The starting design was an antibody Fv that sat against the strands and loops of its target, an mRNA interferase, using loops from both chains. All structures and binding effects described here were model predictions, and experiments might show something different.

Target sequence: MKKGDVYEVFLDPTLGSEQSGRRPAVIISGDLANTNLNTVIVVPFTTKLKKYHNNLILNPNKKNGLSKKSEAMPIHIRSLAKERLKVKIGTLTVSEMNKIIDGLEKIIKY

Starting design: VH: QVQLVQSGAEVKKPGASVKVSCKAFGYTFTKYFMHWVRQAPGQGLEWVGWIIPKDGETRYAQKFQGRVTMTRDTSISTAYMELSRLRSDDTAVYYCARDLIGFELALLSWGQGTMVTVSS VL: DIQMTQSPSSVSASVGDRVTIACQASQYVDDYLNWYQQRPGKAPQLLIYAADDLASGVPSRFSGSGSGTDFTLTINSLQPEDFATYYCQQDYSERFTFGGGTKLEIK

Computed backbone of the complex, before any changes:
Amino acid sequence: MKKGDVYEVFLDPTLGSEQSGRRPAVIISGDLANTNLNTVIVVPFTTKLKKYHNNLILNPNKKNGLSKKSEAMPIHIRSLAKERLKVKIGTLTVSEMNKIIDGLEKIIKY
Amino acid sequence: QVQLVQSGAEVKKPGASVKVSCKAFGYTFTKYFMHWVRQAPGQGLEWVGWIIPKDGETRYAQKFQGRVTMTRDTSISTAYMELSRLRSDDTAVYYCARDLIGFELALLSWGQGTMVTVSS
Amino acid sequence: DIQMTQSPSSVSASVGDRVTIACQASQYVDDYLNWYQQRPGKAPQLLIYAADDLASGVPSRFSGSGSGTDFTLTINSLQPEDFATYYCQQDYSERFTFGGGTKLEIK
Repeated sequence: MKKGDVYEVFLDPTLGSEQSGRRPAVIISGDLANTNLNTVIVVPFTTKLKKYHNNLILNPNKKNGLSKKSEAMPIHIRSLAKERLKVKIGTLTVSEMNKIIDGLEKIIKY
Repeated sequence: QVQLVQSGAEVKKPGASVKVSCKAFGYTFTKYFMHWVRQAPGQGLEWVGWIIPKDGETRYAQKFQGRVTMTRDTSISTAYMELSRLRSDDTAVYYCARDLIGFELALLSWGQGTMVTVSS
Repeated sequence: DIQMTQSPSSVSASVGDRVTIACQASQYVDDYLNWYQQRPGKAPQLLIYAADDLASGVPSRFSGSGSGTDFTLTINSLQPEDFATYYCQQDYSERFTFGGGTKLEIK
């Protein structure tokens, strides 16, 4: 499990408006943490495009493993037990990862 | 071309076990979930469980917990389902099916089915 | 586990008719709802995934709708080859479940 890897994950149990269900998510945590901890930090995708300002929207391709046009949802960032990550489906580019991280920073910075 | 080829029909007595095989062709066996679904004569589809071939992780329907074991051999791209302590109501066609991944989640590719008959 | 209830259990219709089949989940499943067609003596075949996306090669007379708990499969302009049993199935949870099936008989 490495930063930039896209996995099929099961997000349940969840509460309220939390992103839920079986879906792709990308690992955004650094590889030192990914190697040494039992958790990873992910950003999930949705095909119900909200088109929120600064969210990355990706077309499917062989590298990312997505099957439909998808929006990365940094607002739904989550720490997951590694057992929730079932199958690696692809990888994002460094540029795509930077866009997700930049979007997350805009959410959490003043 | 994706193809799933299952082992032949089985006739068993109550209390015995059966092991059905499913050999995969035309795709990377370790990349996708493999499911088992059964159908008793004249009845609907019943999900039995799945296996992740890469690491062997399984999930079973509650009804089969404790009686079913799913395994695989990645060197020959083959999944197995073993059902123990057979009863007459386990008589069914048993299908293997490949799950898709990403947002195209569905059982797209199905084996031809294996009839298992449990009778005294 | 999430229970899937299909209605009706069977339906008779004529060639050219529009038929609707309902599927209800006992809990929220978002759009994680698939539809399968099964002809007598054959393995099931995927028709629709993600509630409303047609599988490759499926005729456009098939459509799906719904989200959350209530879903519908619609067949417009019924053809003789549509004589089959139809199943809904959720893949929202780690344990999948199927509906009881709807048998479509053509008059």

Residues were numbered sequentially along each chain, not by an antibody scheme. Target Arg22 formed a salt bridge with heavy-chain Asp99 and lay against light-chain Tyr32, while target Lys86 paired with heavy-chain Glu57 and light-chain Glu94. In CDR-H3, heavy-chain Phe103 covered a patch that included target Pro24 and Phe45.

For the first design, with tyrosine in place of heavy-chain Gly102 and tryptophan in place of light-chain Asp53, predicted binding was far lower. The glycine backbone had hydrogen-bonded to target Glu8, and the aspartate had paired with target Lys68. No reliable pose emerged, so crowding and a lost charge pair were only plausible causes.

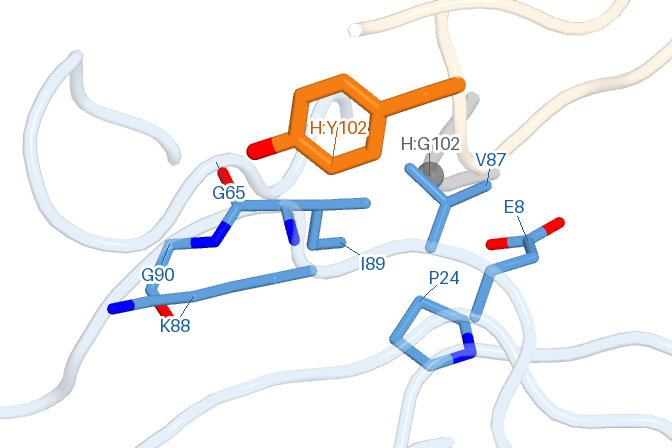
Tyrosine in place of heavy-chain Gly102, overlaid on the earlier pose near target Glu8 and Pro24, with the old residue gray, the new orange and the target blue. Dashes in these pictures mark polar contacts in a single prediction; only those that persist from model to model count as bonds in the text.

Aspartate and serine in place of heavy-chain Ile52 and Glu57, with tryptophan and glutamate in place of light-chain Asp31 and Tyr92, rendered the modelled binder far less sticky. Its placement became uncertain. The changes removed side chains that had held target Lys86, along with a ring that had rested on target Asp12, Ser20 and Gly21.

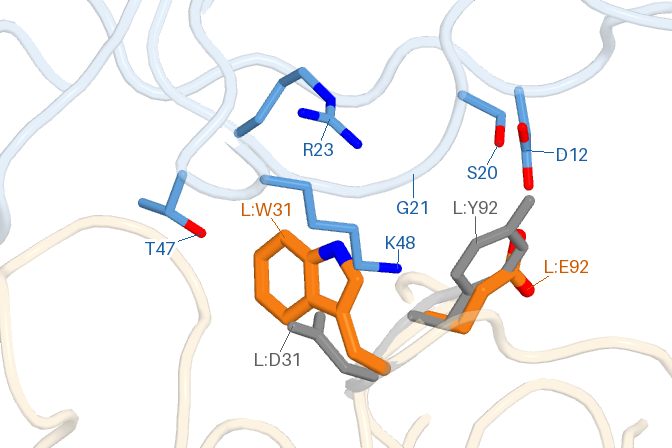
Light-chain Glu92 and Trp31, overlaid on the earlier pose near target Ser20 and Lys48.

A large decrease in binding was predicted for glutamate in place of heavy-chain Ile52, glutamine in place of both light-chain Asp30 and Asp31, and methionine in place of light-chain Glu94. No dependable structure resulted, but the neutral replacements could not have kept the light chain's salt bridges to target Arg23, Lys48 and Lys86.

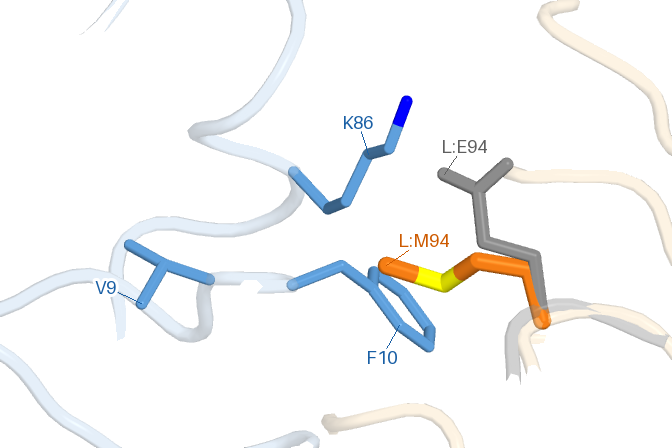
Methionine in place of light-chain Glu94, overlaid on the earlier pose near target Phe10 and Lys86.

With valine in place of heavy-chain Ile101 and glutamine in place of light-chain Ser93, predicted binding was higher. The valine kept contact with target Ile89 and added Glu8. Where the serine had only grazed target Phe10, the longer glutamine hydrogen-bonded to target Asp12. Light-chain Asp91 also gained a salt bridge to target Arg22. Either change could have been responsible, and both were carried forward in the current lead.

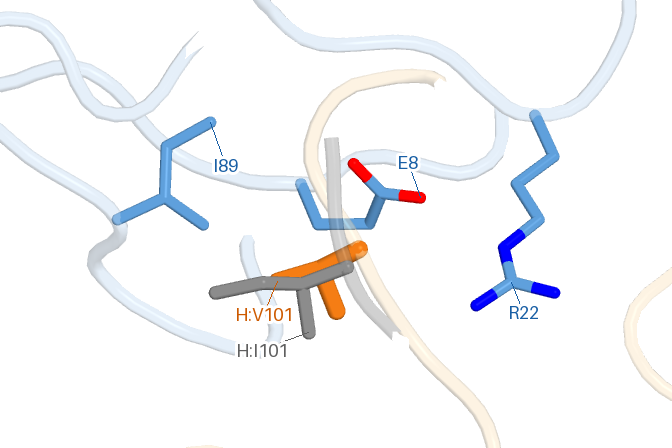
Valine in place of heavy-chain Ile101, near target Glu8, Arg22 and Ile89.

Tyrosine, lysine and proline in place of heavy-chain Phe33, Leu100 and Glu104 made the binder less sticky in the prediction. The tyrosine hydrogen-bonded to target Glu8 but gave up the old ring's packing against target Phe10 and Lys86. The lysine lacked the leucine's backbone bond to target Arg22, and heavy-chain Gly102 lost its bond to target Glu8, suggesting a disturbed CDR-H3.

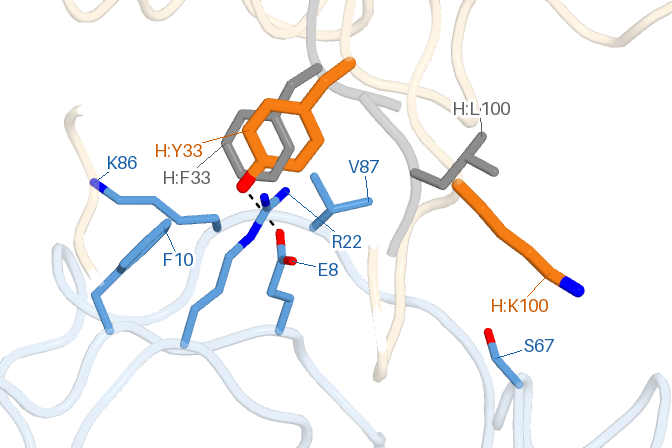
Heavy-chain Tyr33 and Lys100, with target Glu8, Arg22 and Ser67.

The computed effect of tyrosine, aspartate and glycine in place of heavy-chain Phe33, Glu57 and Ala106 was an increase in binding. This time the tyrosine bonded to target Glu8 while staying against Lys86 and Val87, and the shorter acid preserved the salt bridge to target Lys86. The glycine made no lasting contact but may have let the loop settle, since heavy-chain Val101 gained a backbone bond to target Ser67. This design became the current lead.

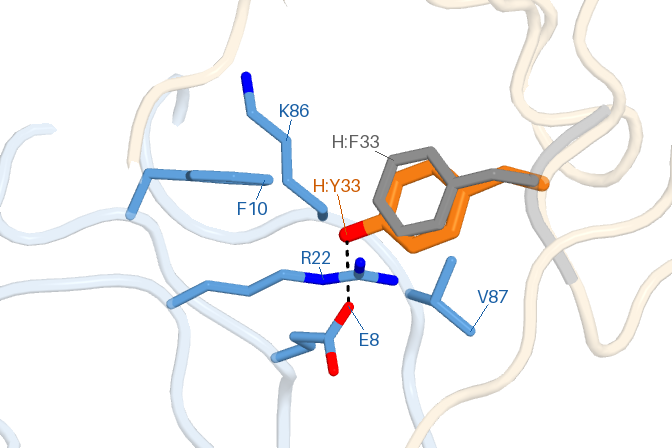
Tyrosine in place of heavy-chain Phe33, near target Glu8, Lys86 and Val87.

For threonine and aspartate in place of heavy-chain Gly102 and Leu105, with methionine in place of light-chain Tyr32, expected binding was far lower. The threonine still bonded to target Ser67. However, the aspartate lost the leucine's packing against target Arg22, and the methionine, lacking a hydroxyl, lost the bond to that arginine's backbone. A looser hold on the arginine probably contributed.

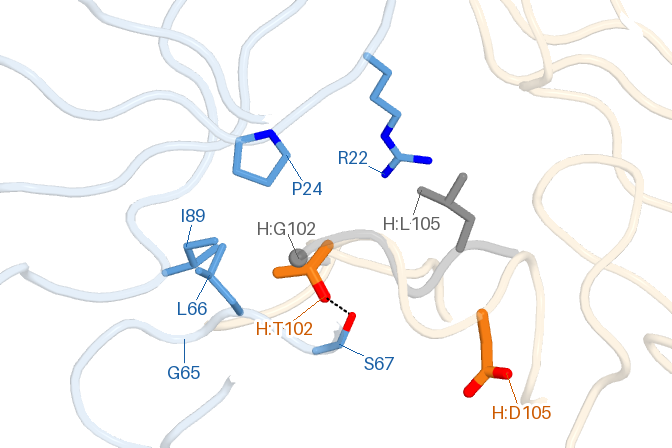
Heavy-chain Thr102 and Asp105, with target Arg22 and Ser67.

Alanine, tyrosine and histidine in place of heavy-chain Ile52, Asp99 and Glu104, with arginine in place of light-chain Gln93, left the modelled binder much less sticky. The new contacts could not be assigned. Likely costs included the aspartate's salt bridge to target Arg22 and the isoleucine's packing against target Lys86 and Val87.

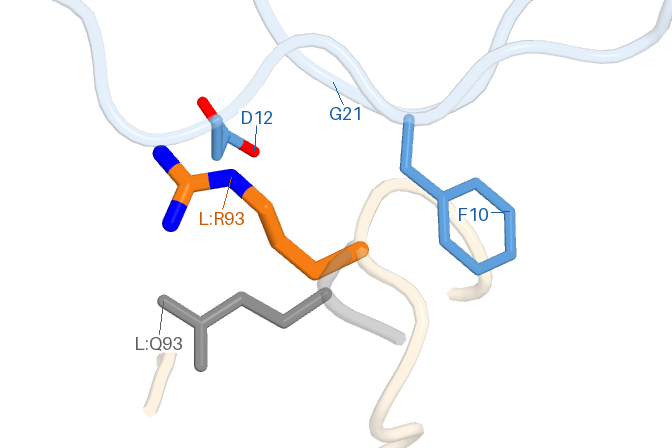
Arginine in place of light-chain Gln93, near target Phe10 and Asp12.

A steep decrease in binding was computed for isoleucine and tryptophan in place of heavy-chain Tyr33 and Leu100, with aspartate in place of light-chain Glu94. No clear pose was found. Isoleucine could not reproduce the tyrosine's bond to target Glu8, and the shorter acid may have fallen short of target Lys86.

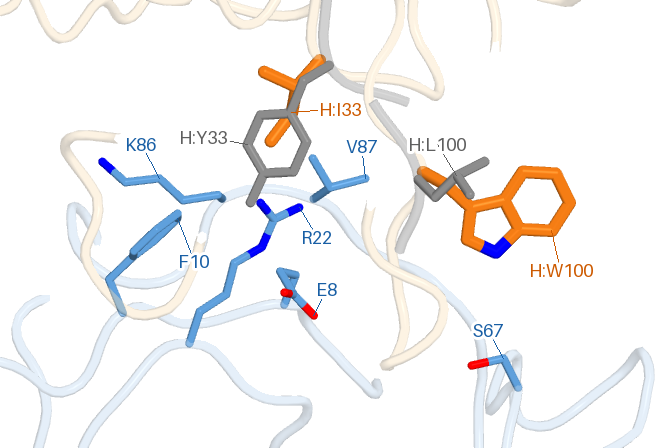
Heavy-chain Ile33 and Trp100, with target Glu8, Arg22 and Lys86.

With leucine in place of heavy-chain Val101, and lysine and tryptophan in place of light-chain Asp91 and Tyr92, predicted binding was far lower. Although the geometry was unresolved, putting a positive charge where the aspartate had paired with target Arg22 probably introduced repulsion. The tyrosine that had bonded to target Ser20 was also gone.

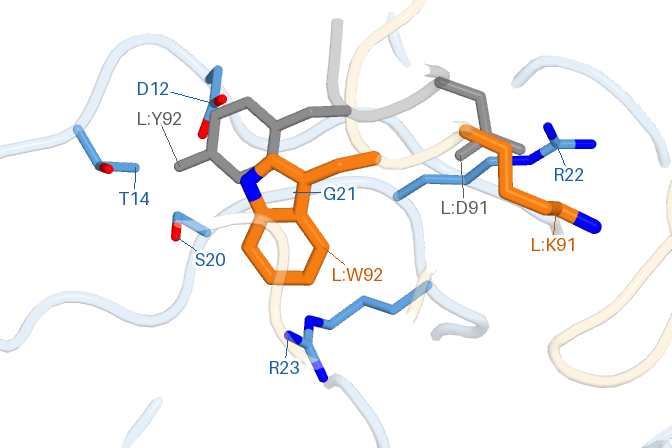
Light-chain Trp92 and Lys91, with target Ser20, Gly21 and Arg22.

Isoleucine and aspartate in place of heavy-chain Tyr32 and Glu104, with asparagine and phenylalanine in place of light-chain Asp91 and Tyr92, rendered the binder far less sticky in the model. The new aspartate paired with target Lys68, and the phenylalanine gained a backbone bond to target Arg22. These gains apparently did not offset losing the light-chain salt bridge to that arginine, the hydroxyl bond to target Ser20, and the bonds from heavy-chain Val101 and Gly102 to target Ser67.

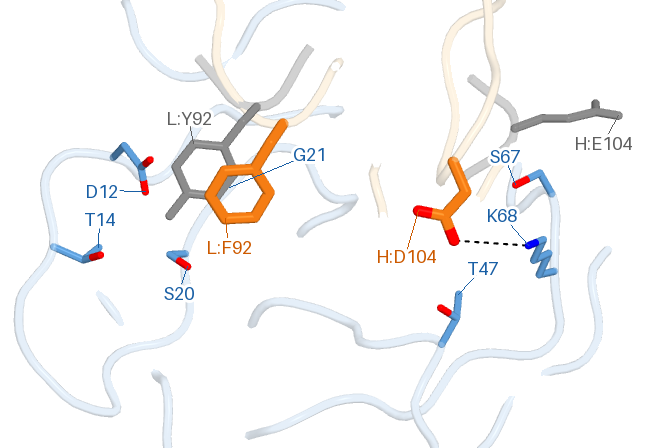
Light-chain Phe92 and heavy-chain Asp104, with target Ser20 and Lys68.

The predicted result of phenylalanine, isoleucine and glutamine in place of heavy-chain Tyr33, Val101 and Glu104, with serine in place of light-chain Gln93, was a large decrease in binding. All but the new glutamine restored starting residues, removing the side chains that had hydrogen-bonded to target Glu8 and Asp12. No trustworthy pose showed which change mattered.

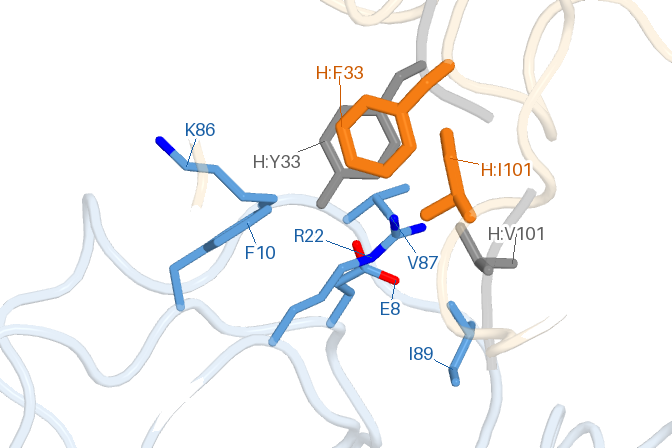
Heavy-chain Phe33 and Ile101, with target Glu8, Val87 and Ile89.

For glutamate in place of heavy-chain Gly102, with serine and valine in place of light-chain Tyr32 and Glu94, computed binding was much lower. The antibody could not be placed reliably. The glutamate may have crowded the backbone's approach to target Ser67, while the light chain gave up its ring against target Arg22 and its acid beside target Lys86.

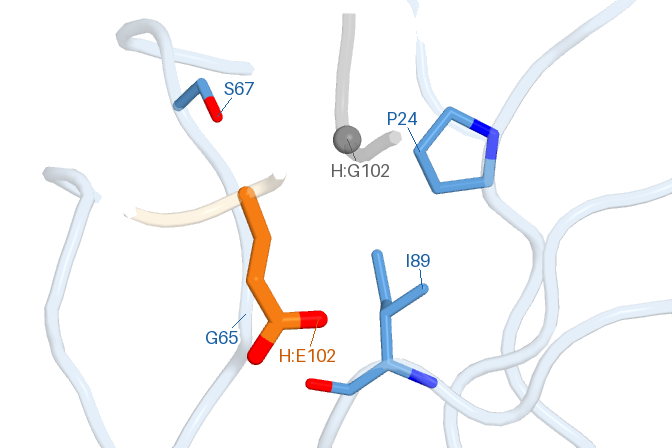
Glutamate in place of heavy-chain Gly102, overlaid on the earlier pose near target Pro24 and Ser67.

Tyrosine and threonine in place of heavy-chain Ile52 and Val101, with tyrosine in place of light-chain Asp53, made the modelled binder far less sticky. The pose shifted, and heavy-chain Tyr33 lost its bond to target Glu8. The threonine, similar to valine in shape but polar, retained only target Val87, and the salt bridge to target Lys68 gave way to simple packing. New bonds to target Lys86 apparently did not compensate.

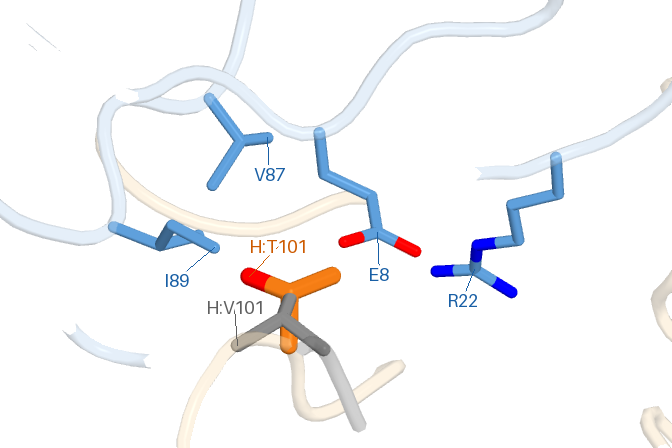
Threonine in place of heavy-chain Val101, near target Glu8, Val87 and Ile89.

A large decrease in binding was predicted for aspartate, asparagine and glutamate in place of heavy-chain Ile52, Leu100 and Phe103. The aspartate paired with target Lys86, but the asparagine lost the backbone bond to target Arg22, and the phenylalanine's broad packing shrank to a glancing contact with target Ser67. The antibody moved, again separating heavy-chain Tyr33 from target Glu8.

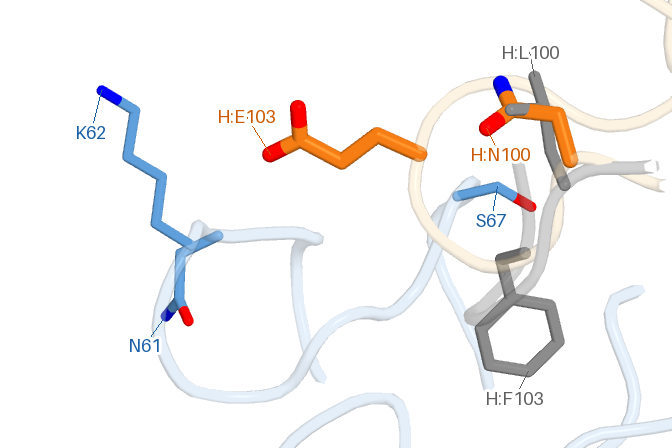
Heavy-chain Glu103 and Asn100, with target Lys62 and Ser67 and the earlier binder overlaid on the new pose.

With asparagine and proline in place of heavy-chain Asp55 and Glu104, predicted binding was far lower. The glutamate had rested on target Ser67, whereas neither new residue made a lasting contact. Heavy-chain Val101 and Gly102 lost backbone bonds to that serine, and heavy-chain Asp57 lost its salt bridge to target Lys86, suggesting largely indirect effects.

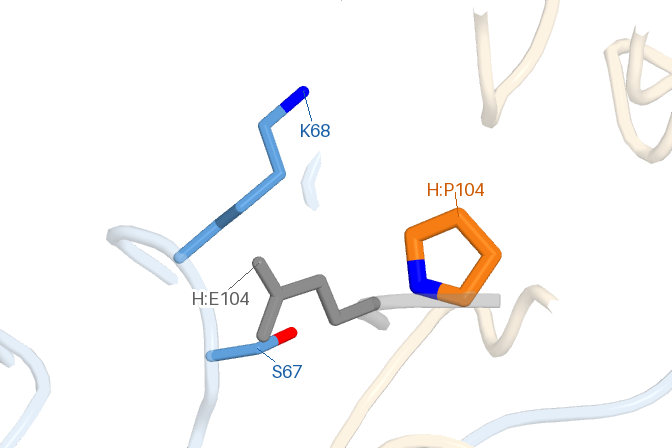
Proline in place of heavy-chain Glu104, near target Ser67 and Lys68.

Lysine, aspartate, proline and aspartate in place of heavy-chain Leu100, Phe103, Glu104 and Leu108 rendered the modelled binder stickier than the current lead. The lysine kept the backbone bond to target Arg22, the proline lay against that arginine, and light-chain Tyr92 gained bonds to the backbone of target Ser20 and Arg22. Heavy-chain Asp103 touched only target Ser67, and heavy-chain Asp108 had no stable partner. The contacts did not fully explain the gain, since the aromatic packing was lost. Because the lysine and proline had also appeared in poorer designs, their effect probably depended on the rest of the loop.

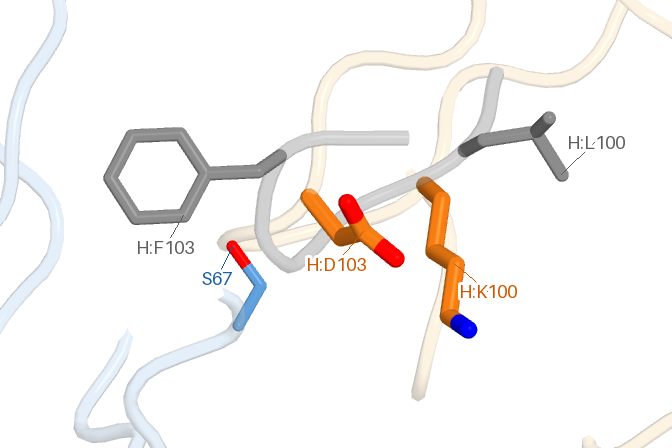
Heavy-chain Asp103 and Lys100, with target Ser67 and the earlier binder overlaid on the new pose.

This last design was the best overall, with a confidently modelled interface and far better predicted binding than the start. It carried heavy-chain Tyr33, Asp57, Lys100, Val101, Asp103, Pro104, Gly106 and Asp108, together with light-chain Gln93.

Final design: VH: QVQLVQSGAEVKKPGASVKVSCKAFGYTFTKYYMHWVRQAPGQGLEWVGWIIPKDGDTRYAQKFQGRVTMTRDTSISTAYMELSRLRSDDTAVYYCARDKVGDPLGLDSWGQGTMVTVSS VL: DIQMTQSPSSVSASVGDRVTIACQASQYVDDYLNWYQQRPGKAPQLLIYAADDLASGVPSRFSGSGSGTDFTLTINSLQPEDFATYYCQQDYQERFTFGGGTKLEIK

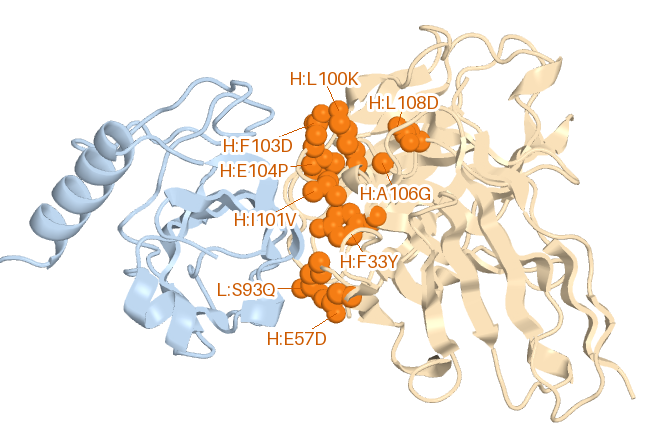
The final complex, with the target pale blue, the binder pale orange and side chains that differ from the start as orange spheres.

Overall, the predictions favored acids facing the target's basic residues: heavy-chain Asp99 at target Arg22, heavy-chain Asp57 at target Lys86, and light-chain Asp30 and Asp31 at target Lys48. They also favored side chains that both packed and hydrogen-bonded, namely heavy-chain Tyr33 at target Glu8, light-chain Gln93 at target Asp12, and light-chain Tyr32 and Tyr92 along target Ser20 to Arg22. Heavy-chain Trp50, Ile52 and Val101 supplied nonpolar contact around target Lys86 and Val87, while heavy-chain Gly102 brought its backbone to target Glu8 and Ser67.

The changes to avoid, although tested only in combinations, were adding a side chain at heavy-chain Gly102, replacing heavy-chain Ile52 or the contacting light-chain tyrosines, and removing acids near target Arg22 and Lys86. The broadly packed heavy-chain Phe103 proved dispensable in one setting, which suggested that CDR-H3 was best judged as a whole loop.